# Interface mutations in a nanobody against ThiS

The target is ThiS, a small bacterial sulfur carrier protein involved in thiamine biosynthesis. Its site combines β-strands bearing acidic and hydrophobic side chains with nearby loops and the C-terminal tail.

Target sequence: MRLLLNGEERDVAGVVTIADLVTMLGLDARKVAVERNLEIAPRSSYADTALADGDRIEIVTFIGGG

Starting nanobody (VHH): QVQLVESGGGLVQPGGSLRLSCAASGFTLSSYNDGWFRQDPGKEREFVAALLKIGGLTAYADSVKGRFTISRDNAKNTLYLQMNNPKPEDTAVYYCARGSPYLFSDSASTWDYWGQGTQVTVSS

Backbone model:
């Protein structure tokens, strides 16, 4: 499927959920926030939130003390 | 060309209020992470508050939580810091900064553009 990920189109094969995307990107789910289609996805929902072709995904990574 | 211009600093009494403004040009504030830092003479810049692109999420230093509020007016491309109940320890030069929308850190080194600063002095 193709996503608009952080402003760029990206083809992501084998990704079903937000949790799958975070893992594929090598990110720690405890250290990110994800916005899907202009709405913040609660971290507790990552494993249950299916991605669709053309979804707009924005991910911010938190580093340092926070 | 990217530019950030702070204003609204000055002398304020403890327990009063002051609002700082940061007018941005050369970029759209809502497309980035926006932040406020402050610096005492002889010290490193200290994180104060941020407004993230994603979800409009906010972050505050523990020392200002519940007293300061960050906000943005997208029509004016202007970032604000509302300083309620300021304390003498809040005396500093306050800087507006721009950061990547995909990385948040309270370390000043991760922010790429800065204003010239506005002085806030909290008197006794």
């Amino acid at each position: 499927m193709r996503l608009l990920l952080n402003g760029e189109e990206r083809d992501v094969a084998g990704v079903v959920t937000i949790a799958d995307l975070v893992t594929m990107l090598g990110l720690d789910a405890r250290k990110v926030a994800v916005e899907r289609n202009l709405e913040i996805a609660p971290r507790s929902s990552y494993a249950d939130t299916a991605l669709a072709d053309g979804d707009r995904i924005e991910i911010v990574t938190f580093i340092g003390g926070g | 060309q990217v530019q950030l211009v702070e204003s609204g600093g000055g002398l304020v009494q403890p327990g009063g209020s002051l609002r700082l403004s940061c007018a941005a040009s050369g970029f759209t504030l809502s497309s980035y992470n926006d932040g406020w830092f402050r610096q005492d003479p002889g010290k490193e810049r200290e994180f104060v508050a941020a407004l993230l692109k994603i979800g409009g999420l906010t972050a505050y230093a523990d020392s200002v939580k519940g007293r300061f509020t960050i906000s943005r007016d997208n029509a004016k491309n202007t970032l604000y810091l509302q300083m309620n109940n300021p304390k003498p320890e809040d005396t500093a030069v306050y800087y507006c900064a721009r950061g990547s929308p995909y990385l948040f850190s309270d370390s000043a080194s991760t922010w790429d553009y800065w204003g010239q600063g506005t002085q806030v002095t909290v008197s006794s």

All structures and outcomes here are computed predictions, with no binding measurements behind them. Numbering is sequential along each chain and follows no antibody scheme.

In the starting model, nanobody CDR2 lies against target E35, E58 to V60, and F62. CDR3 forms backbone hydrogen bonds with target T61 and I63 and also reaches target N6. Each variant is made from, and compared with, the template, meaning the best design so far. Mutations always refer to the nanobody.

## K53→H/G55→F/S105→R

K53→H/G55→F/S105→R is predicted to destabilize the complex severely. In the template, binder K53 forms a salt bridge with target E58, binder G55 makes a backbone hydrogen bond to target E35, and binder S105 rests against target I63. The variant cannot be placed reliably. A mostly neutral histidine could forfeit the salt bridge, and phenylalanine could crowd CDR2, but the effects are not separable.

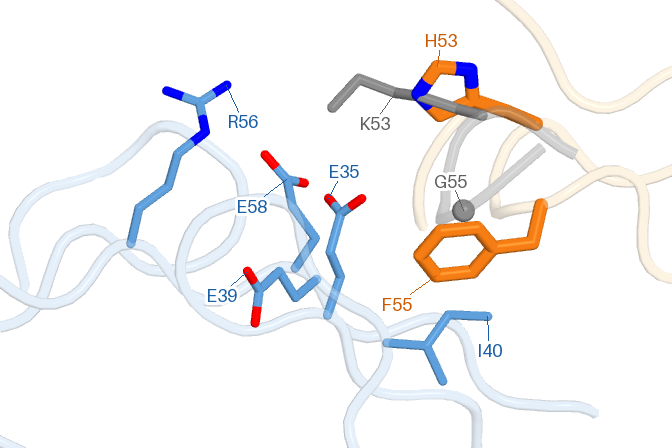
G55→F and K53→H near target E35, R56 and E58, with old side chains gray, new ones orange and target residues blue. In every panel, a dashed line is a polar contact in that particular model; the description keeps to bonds found in a majority of the models.

## P101→K

A large destabilization is predicted for P101→K in CDR3. The proline only grazes target V60, yet its replacement leaves no dependable binding geometry. So little contact does not explain the loss; proline's rigid ring may help shape the loop for the residues that follow.

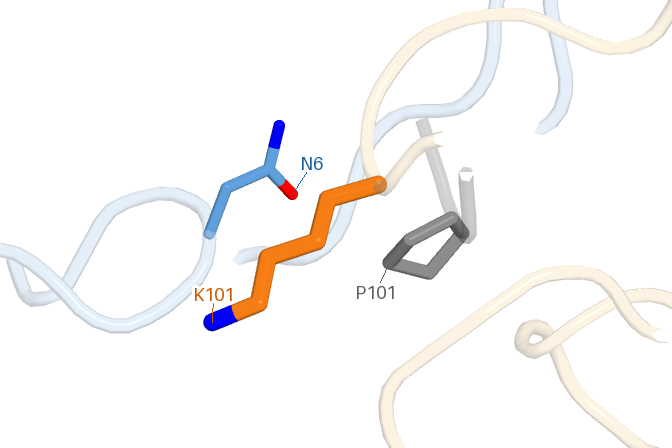
P101→K shown with target N6.

## G55→F/F104→V/D106→L

Together, G55→F/F104→V/D106→L are predicted to destabilize the complex strongly. Binder F104 normally lies against target F62 while its backbone bonds to target T61 and I63. Binder G55 bonds to target E35, and binder D106 merely brushes the tail. The variant's placement is uncertain, and either added bulk at 55 or the missing ring at 104 could be responsible.

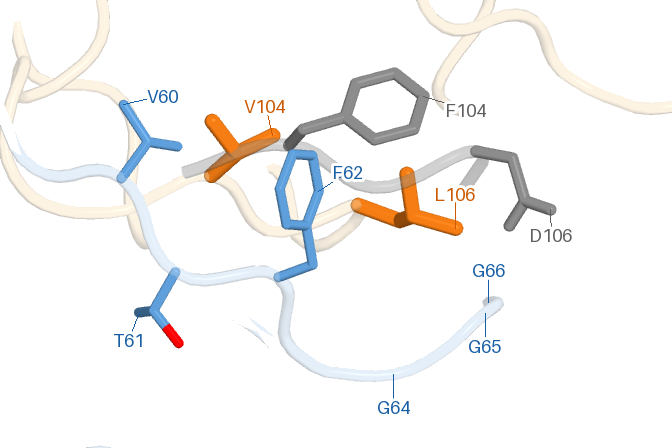
F104→V and D106→L beside target V60 to F62 and G64 to G66.

## Y102→W

Y102→W leaves predicted stability about the same, and the template is kept. Tryptophan loses tyrosine's hydrogen bond to the backbone of target N6, but contacts target L5, N6 and L25 and preserves the backbone bond to target T61. Binder N33 and K53 gain contact with target V60, and the lysine also bonds to target N6 and escapes the like charge of target R56. These changes bring no net gain.

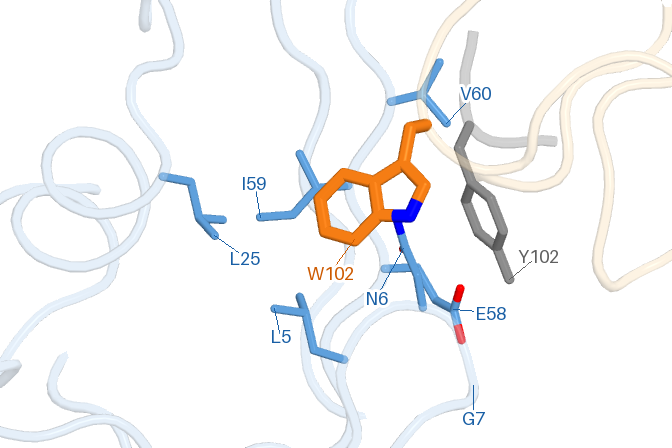
Y102→W among target L5, N6, L25 and E58.

## I54→S/G55→Y/F104→K

With I54→S/G55→Y/F104→K, the complex is predicted to be far less stable. Template I54 sits against target E35, E58, I59 and V60, next to the backbone bond from binder G55, while binder F104 covers target F62. No reliable pose emerges. Making hydrophobic positions polar in both loops is a plausible cause, as is replacing glycine with a large ring.

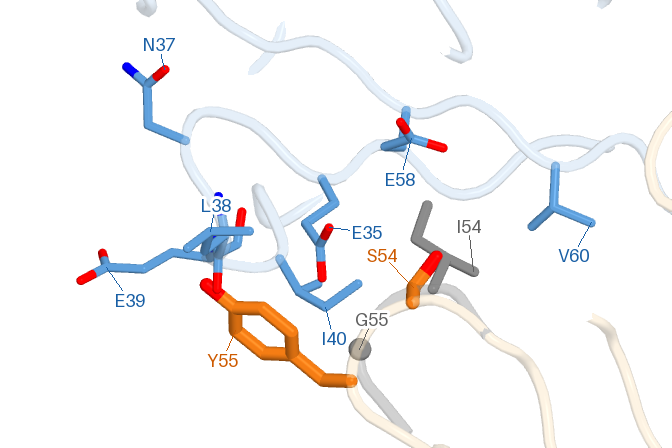
I54→S and G55→Y, with the variant overlaid on the template's pose, near target E35, I40, E58 and V60.

## L103→F

L103→F alone is predicted to destabilize the complex sharply. The CDR3 leucine leans on target I63, whereas the phenylalanine variant has no trustworthy placement. Both side chains are hydrophobic, so shape is the likelier problem: a broad, rigid ring may fit poorly between neighbors that pair with the target backbone.

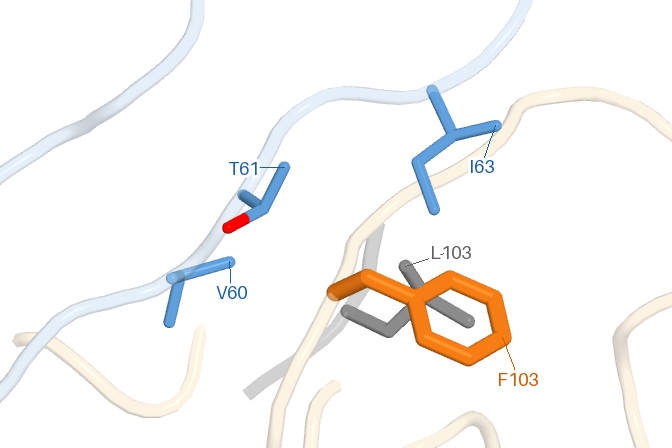
L103→F next to target V60, T61 and I63.

## Y102→R

The prediction for Y102→R is a less stable complex. Tyrosine lies against target N6 and hydrogen-bonds to the backbone at target N6 and T61; the arginine variant's contacts cannot be assigned with confidence. Although acidic target E58 is nearby, a flexible positive side chain apparently does not substitute for the ring as tryptophan does.

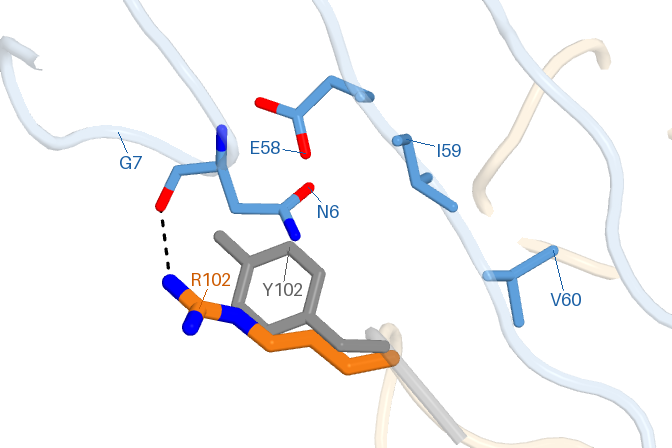
Y102→R near target N6, G7 and E58.

## L103→I/T110→Y

L103→I/T110→Y is predicted to stabilize the complex and becomes the template. Isoleucine maintains the contact with target I63, and tyrosine settles against that same residue, which threonine hardly reached. Binder S105 also gains a hydrogen bond to the backbone of target I63. Fuller enclosure of this hydrophobic tail residue probably helps, although neither mutation is tested alone.

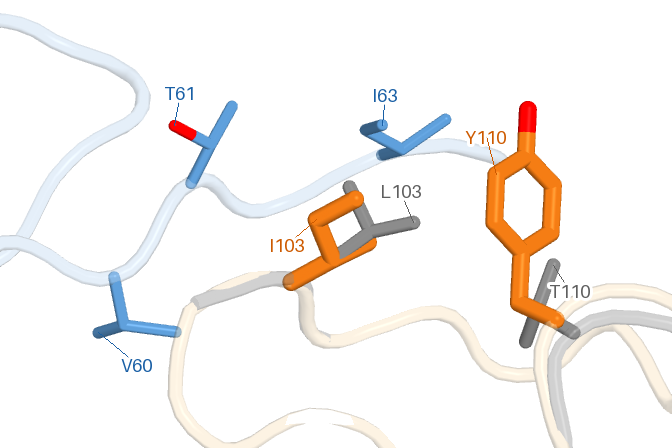
L103→I and T110→Y with target V60, T61 and I63.

## D34→N/L57→I/S100→D

Predicted stability rises with D34→N/L57→I/S100→D, and all three mutations are carried forward. Binder positions 34 in CDR1 and 100 in CDR3 make no persistent target contact before or after. In CDR2, I57 keeps a faint contact with target A33 and adds one with target I40. Elsewhere, binder Y102 now contacts and hydrogen-bonds to target E58, while binder I54 loses target A33, V34 and I40. The benefit may therefore come indirectly, through loop positioning.

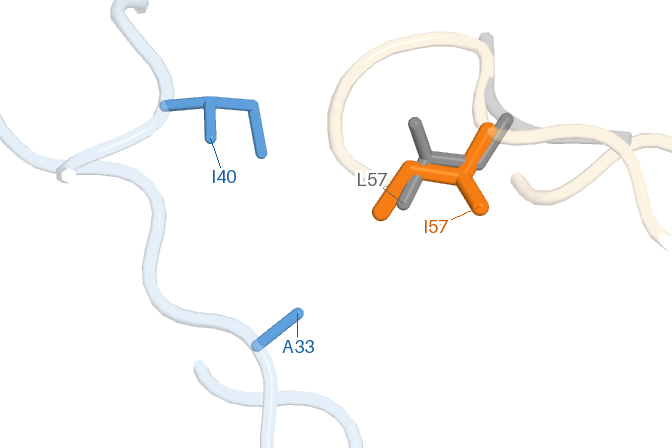
L57→I beside target A33 and I40.

## Y102→G/F104→T/Y110→L

Y102→G/F104→T/Y110→L causes a large predicted destabilization. In the template, these CDR3 rings meet target N6 and E58, F62, and I63, respectively. Without them the nanobody finds no convincing pose. Lost aromatic surface is a likely reason, and glycine may also loosen the segment that pairs with the target backbone.

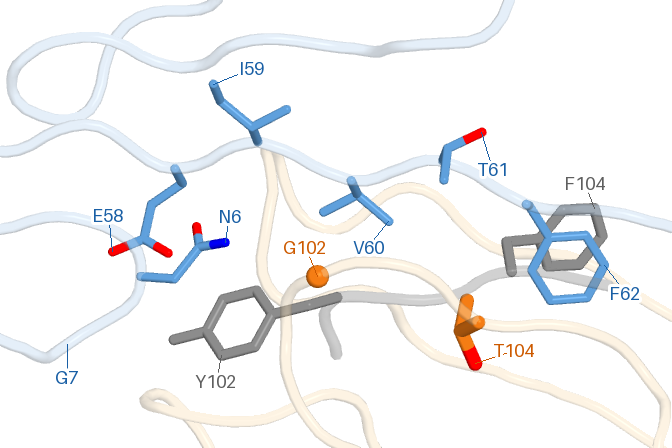
Y102→G and F104→T with target N6, E58, T61 and F62.

## Y102→F/F104→V/D106→F

The complex is predicted to be greatly destabilized by Y102→F/F104→V/D106→F. Position 102 loses the hydroxyl that can bond to target E58, position 104 loses the ring that meets target F62, and a large hydrophobe replaces an aspartate that only skims target I63. The new contacts are uncertain. Both variants containing F104→V fare badly, but each carries other mutations.

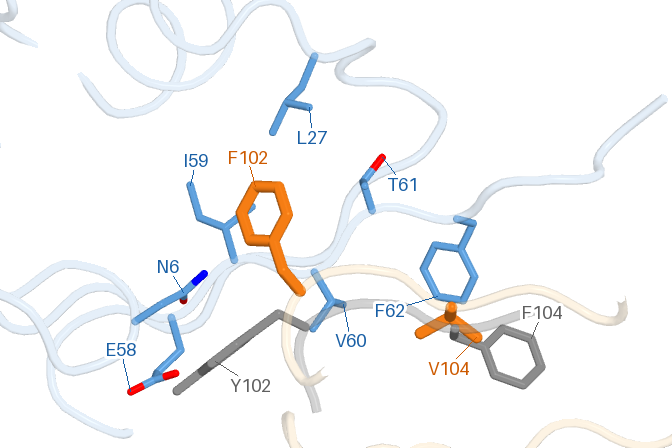
Y102→F and F104→V near target N6, E58, V60 and F62.

## I54→V

Shortening the CDR2 side chain by I54→V is predicted to stabilize the complex, making this variant the template. Valine retains contact with target E58 and V60 but gives up target E35 and I59, while binder I57 now rests against target I40. A smaller branched residue may let the loop seat more comfortably, even though it touches less of the target itself.

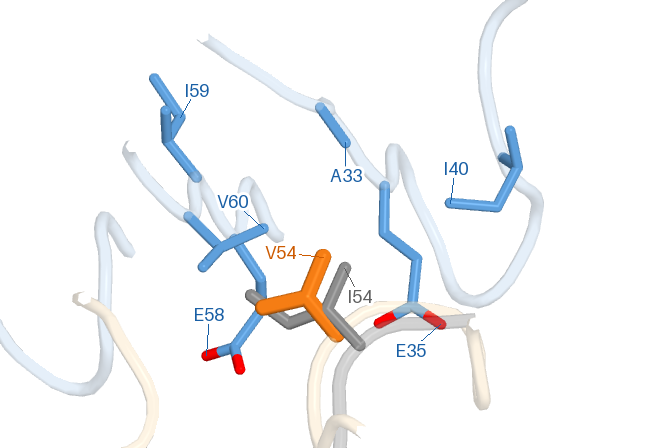
I54→V among target E35, I40, E58, I59 and V60.

## I103→T/S107→D

I103→T/S107→D has little effect on predicted stability and is not adopted. In the current template, I103 only lightly touches target V60, T61 and I63; the similarly branched threonine lies against target I63. Binder position 107 has no lasting target contact in either form. Binder S105 loses its hydrogen bond to the backbone of target I63, which may offset the closer packing.

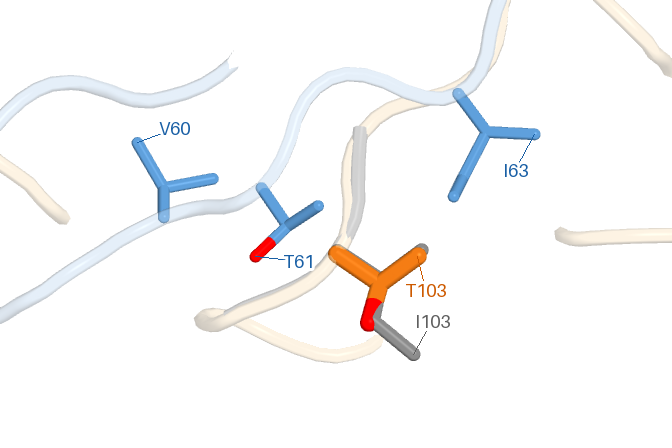
I103→T with target V60, T61 and I63.

## Y102→L/F104→Y/S105→D

Strong destabilization is predicted for Y102→L/F104→Y/S105→D. The backbone bonds to target T61 and I63 survive, and binder Y104 still meets target F62. Leucine keeps target N6 but loses both the packing and the hydrogen bond with target E58. Aspartate stays against target I63 but bonds to the backbone of target G64 instead. Binder V54 gains target A33, and binder L52 loses target V60. Backbone pairing thus seems insufficient without suitable side chains.

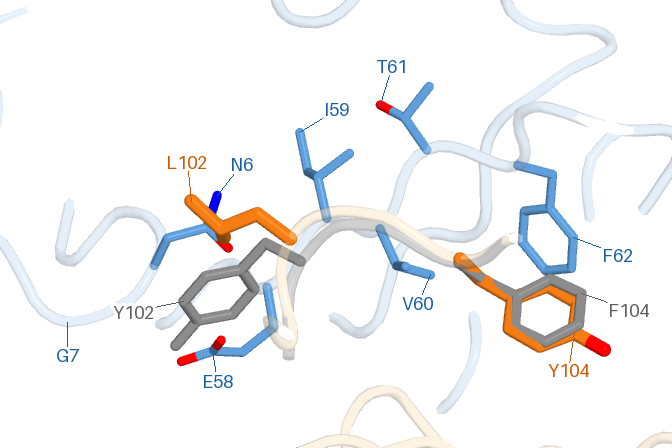
Y102→L and F104→Y beside target N6, E58, T61 and F62.

## D106→L

Predicted stability is essentially unchanged by D106→L, so the template stands. Aspartate has only marginal contact with target I63 and G65, and leucine makes none consistently. Binder L52 loses target V60 and F62, and binder S105 loses its bond to target I63. The contacts do not explain why these losses cost so little.

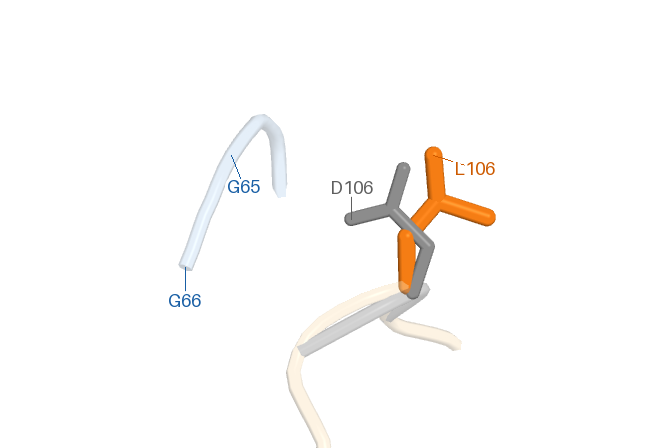
D106→L near target G65 and G66.

## Y102→W in the current template

In this background, Y102→W is again predicted to be neutral and is not retained. Tryptophan preserves the contacts with target N6 and E58 and the backbone bond to target T61, but not the hydrogen bond to target E58. This suggests that a large ring matters more here than that particular bond.

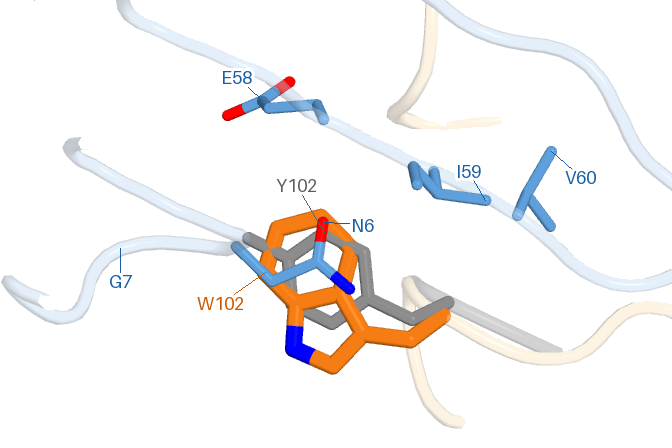
Y102→W with target N6, G7 and E58 to V60.

## V54→M/Y110→V

V54→M/Y110→V is predicted to destabilize the complex heavily. Methionine reaches beyond target E58 and V60 to target A33, V34, E35, I40 and I59. Meanwhile, binder V110 fails to hold target I63, and binder L52 loses target V60. Crowding at CDR2, uncovering of the tail, or both may outweigh the methionine's wider contact.

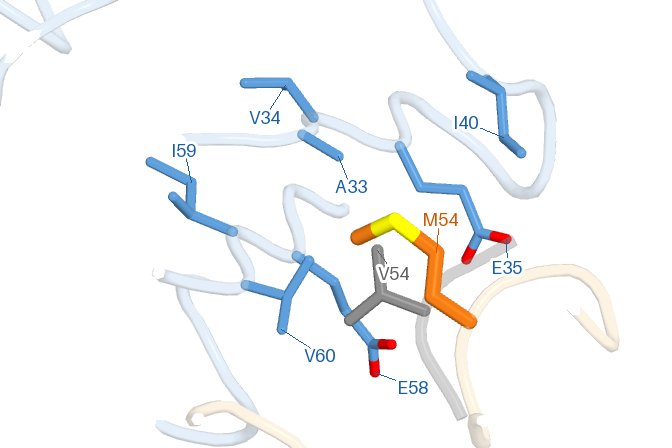
V54→M among target A33 to E35, I40 and E58 to V60.

## F104→P/Y110→V

For F104→P/Y110→V, the prediction is a much less stable complex. The mutations remove the rings that meet target F62 and I63, and the variant cannot be positioned with confidence. Proline also lacks an amide hydrogen, so it would be expected to disrupt the backbone pairing of position 104 with target T61 and I63.

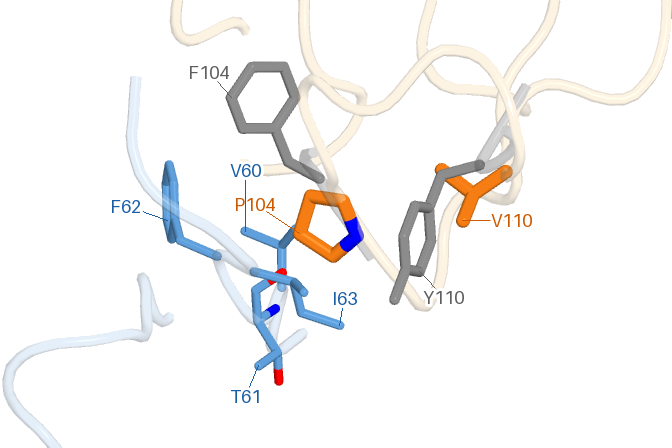
F104→P and Y110→V, with the variant overlaid on the template's pose, beside target V60 to I63.

## The resulting design

The best design carries D34→N/I54→V/L57→I/S100→D/L103→I/T110→Y. It is predicted to form a far more stable complex than the starting nanobody, and its interface is modelled with confidence.

Final sequence: QVQLVESGGGLVQPGGSLRLSCAASGFTLSSYNNGWFRQDPGKEREFVAALLKVGGITAYADSVKGRFTISRDNAKNTLYLQMNNPKPEDTAVYYCARGDPYIFSDSASYWDYWGQGTQVTVSS

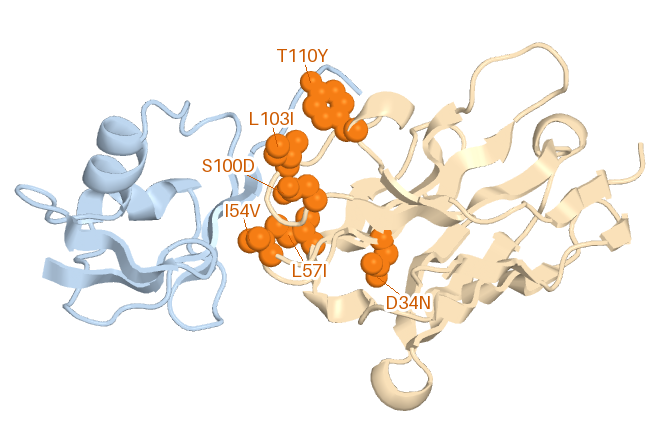
The whole final complex, with the target pale blue, the binder pale orange and side chains that differ from the start as orange spheres.

## What ThiS wants from a binder

The predictions favor a CDR3 whose backbone at positions 102 and 104 pairs with target T61 and I63. They favor tyrosine or tryptophan at binder 102, against target N6 and E58, and keeping binder F104 against target F62, although F104 is only ever changed alongside other residues. Target I63 is best served by binder S105, which bonds to its backbone, and the ring of binder Y110, with a compact isoleucine or threonine at binder 103.

In CDR2, the predictions prefer valine to isoleucine at position 54, against target E58 and V60. The favored arrangement also has binder L52 on target V60 and F62, binder I57 on target I40, a salt bridge from binder K53 to target E58, and a backbone bond from binder G55 to target E35.

On the binder, the clearest things to avoid are lysine in place of P101, arginine at 102 and phenylalanine at 103, each predicted to destabilize the complex alone. Bulky rings at 55, serine or methionine at 54, and smaller aliphatic residues at 110 appear only in unfavorable combinations, so their individual costs are less certain. Overall, the predictions reward side chains that fit around the paired backbone, and more contact alone is no assurance of a gain.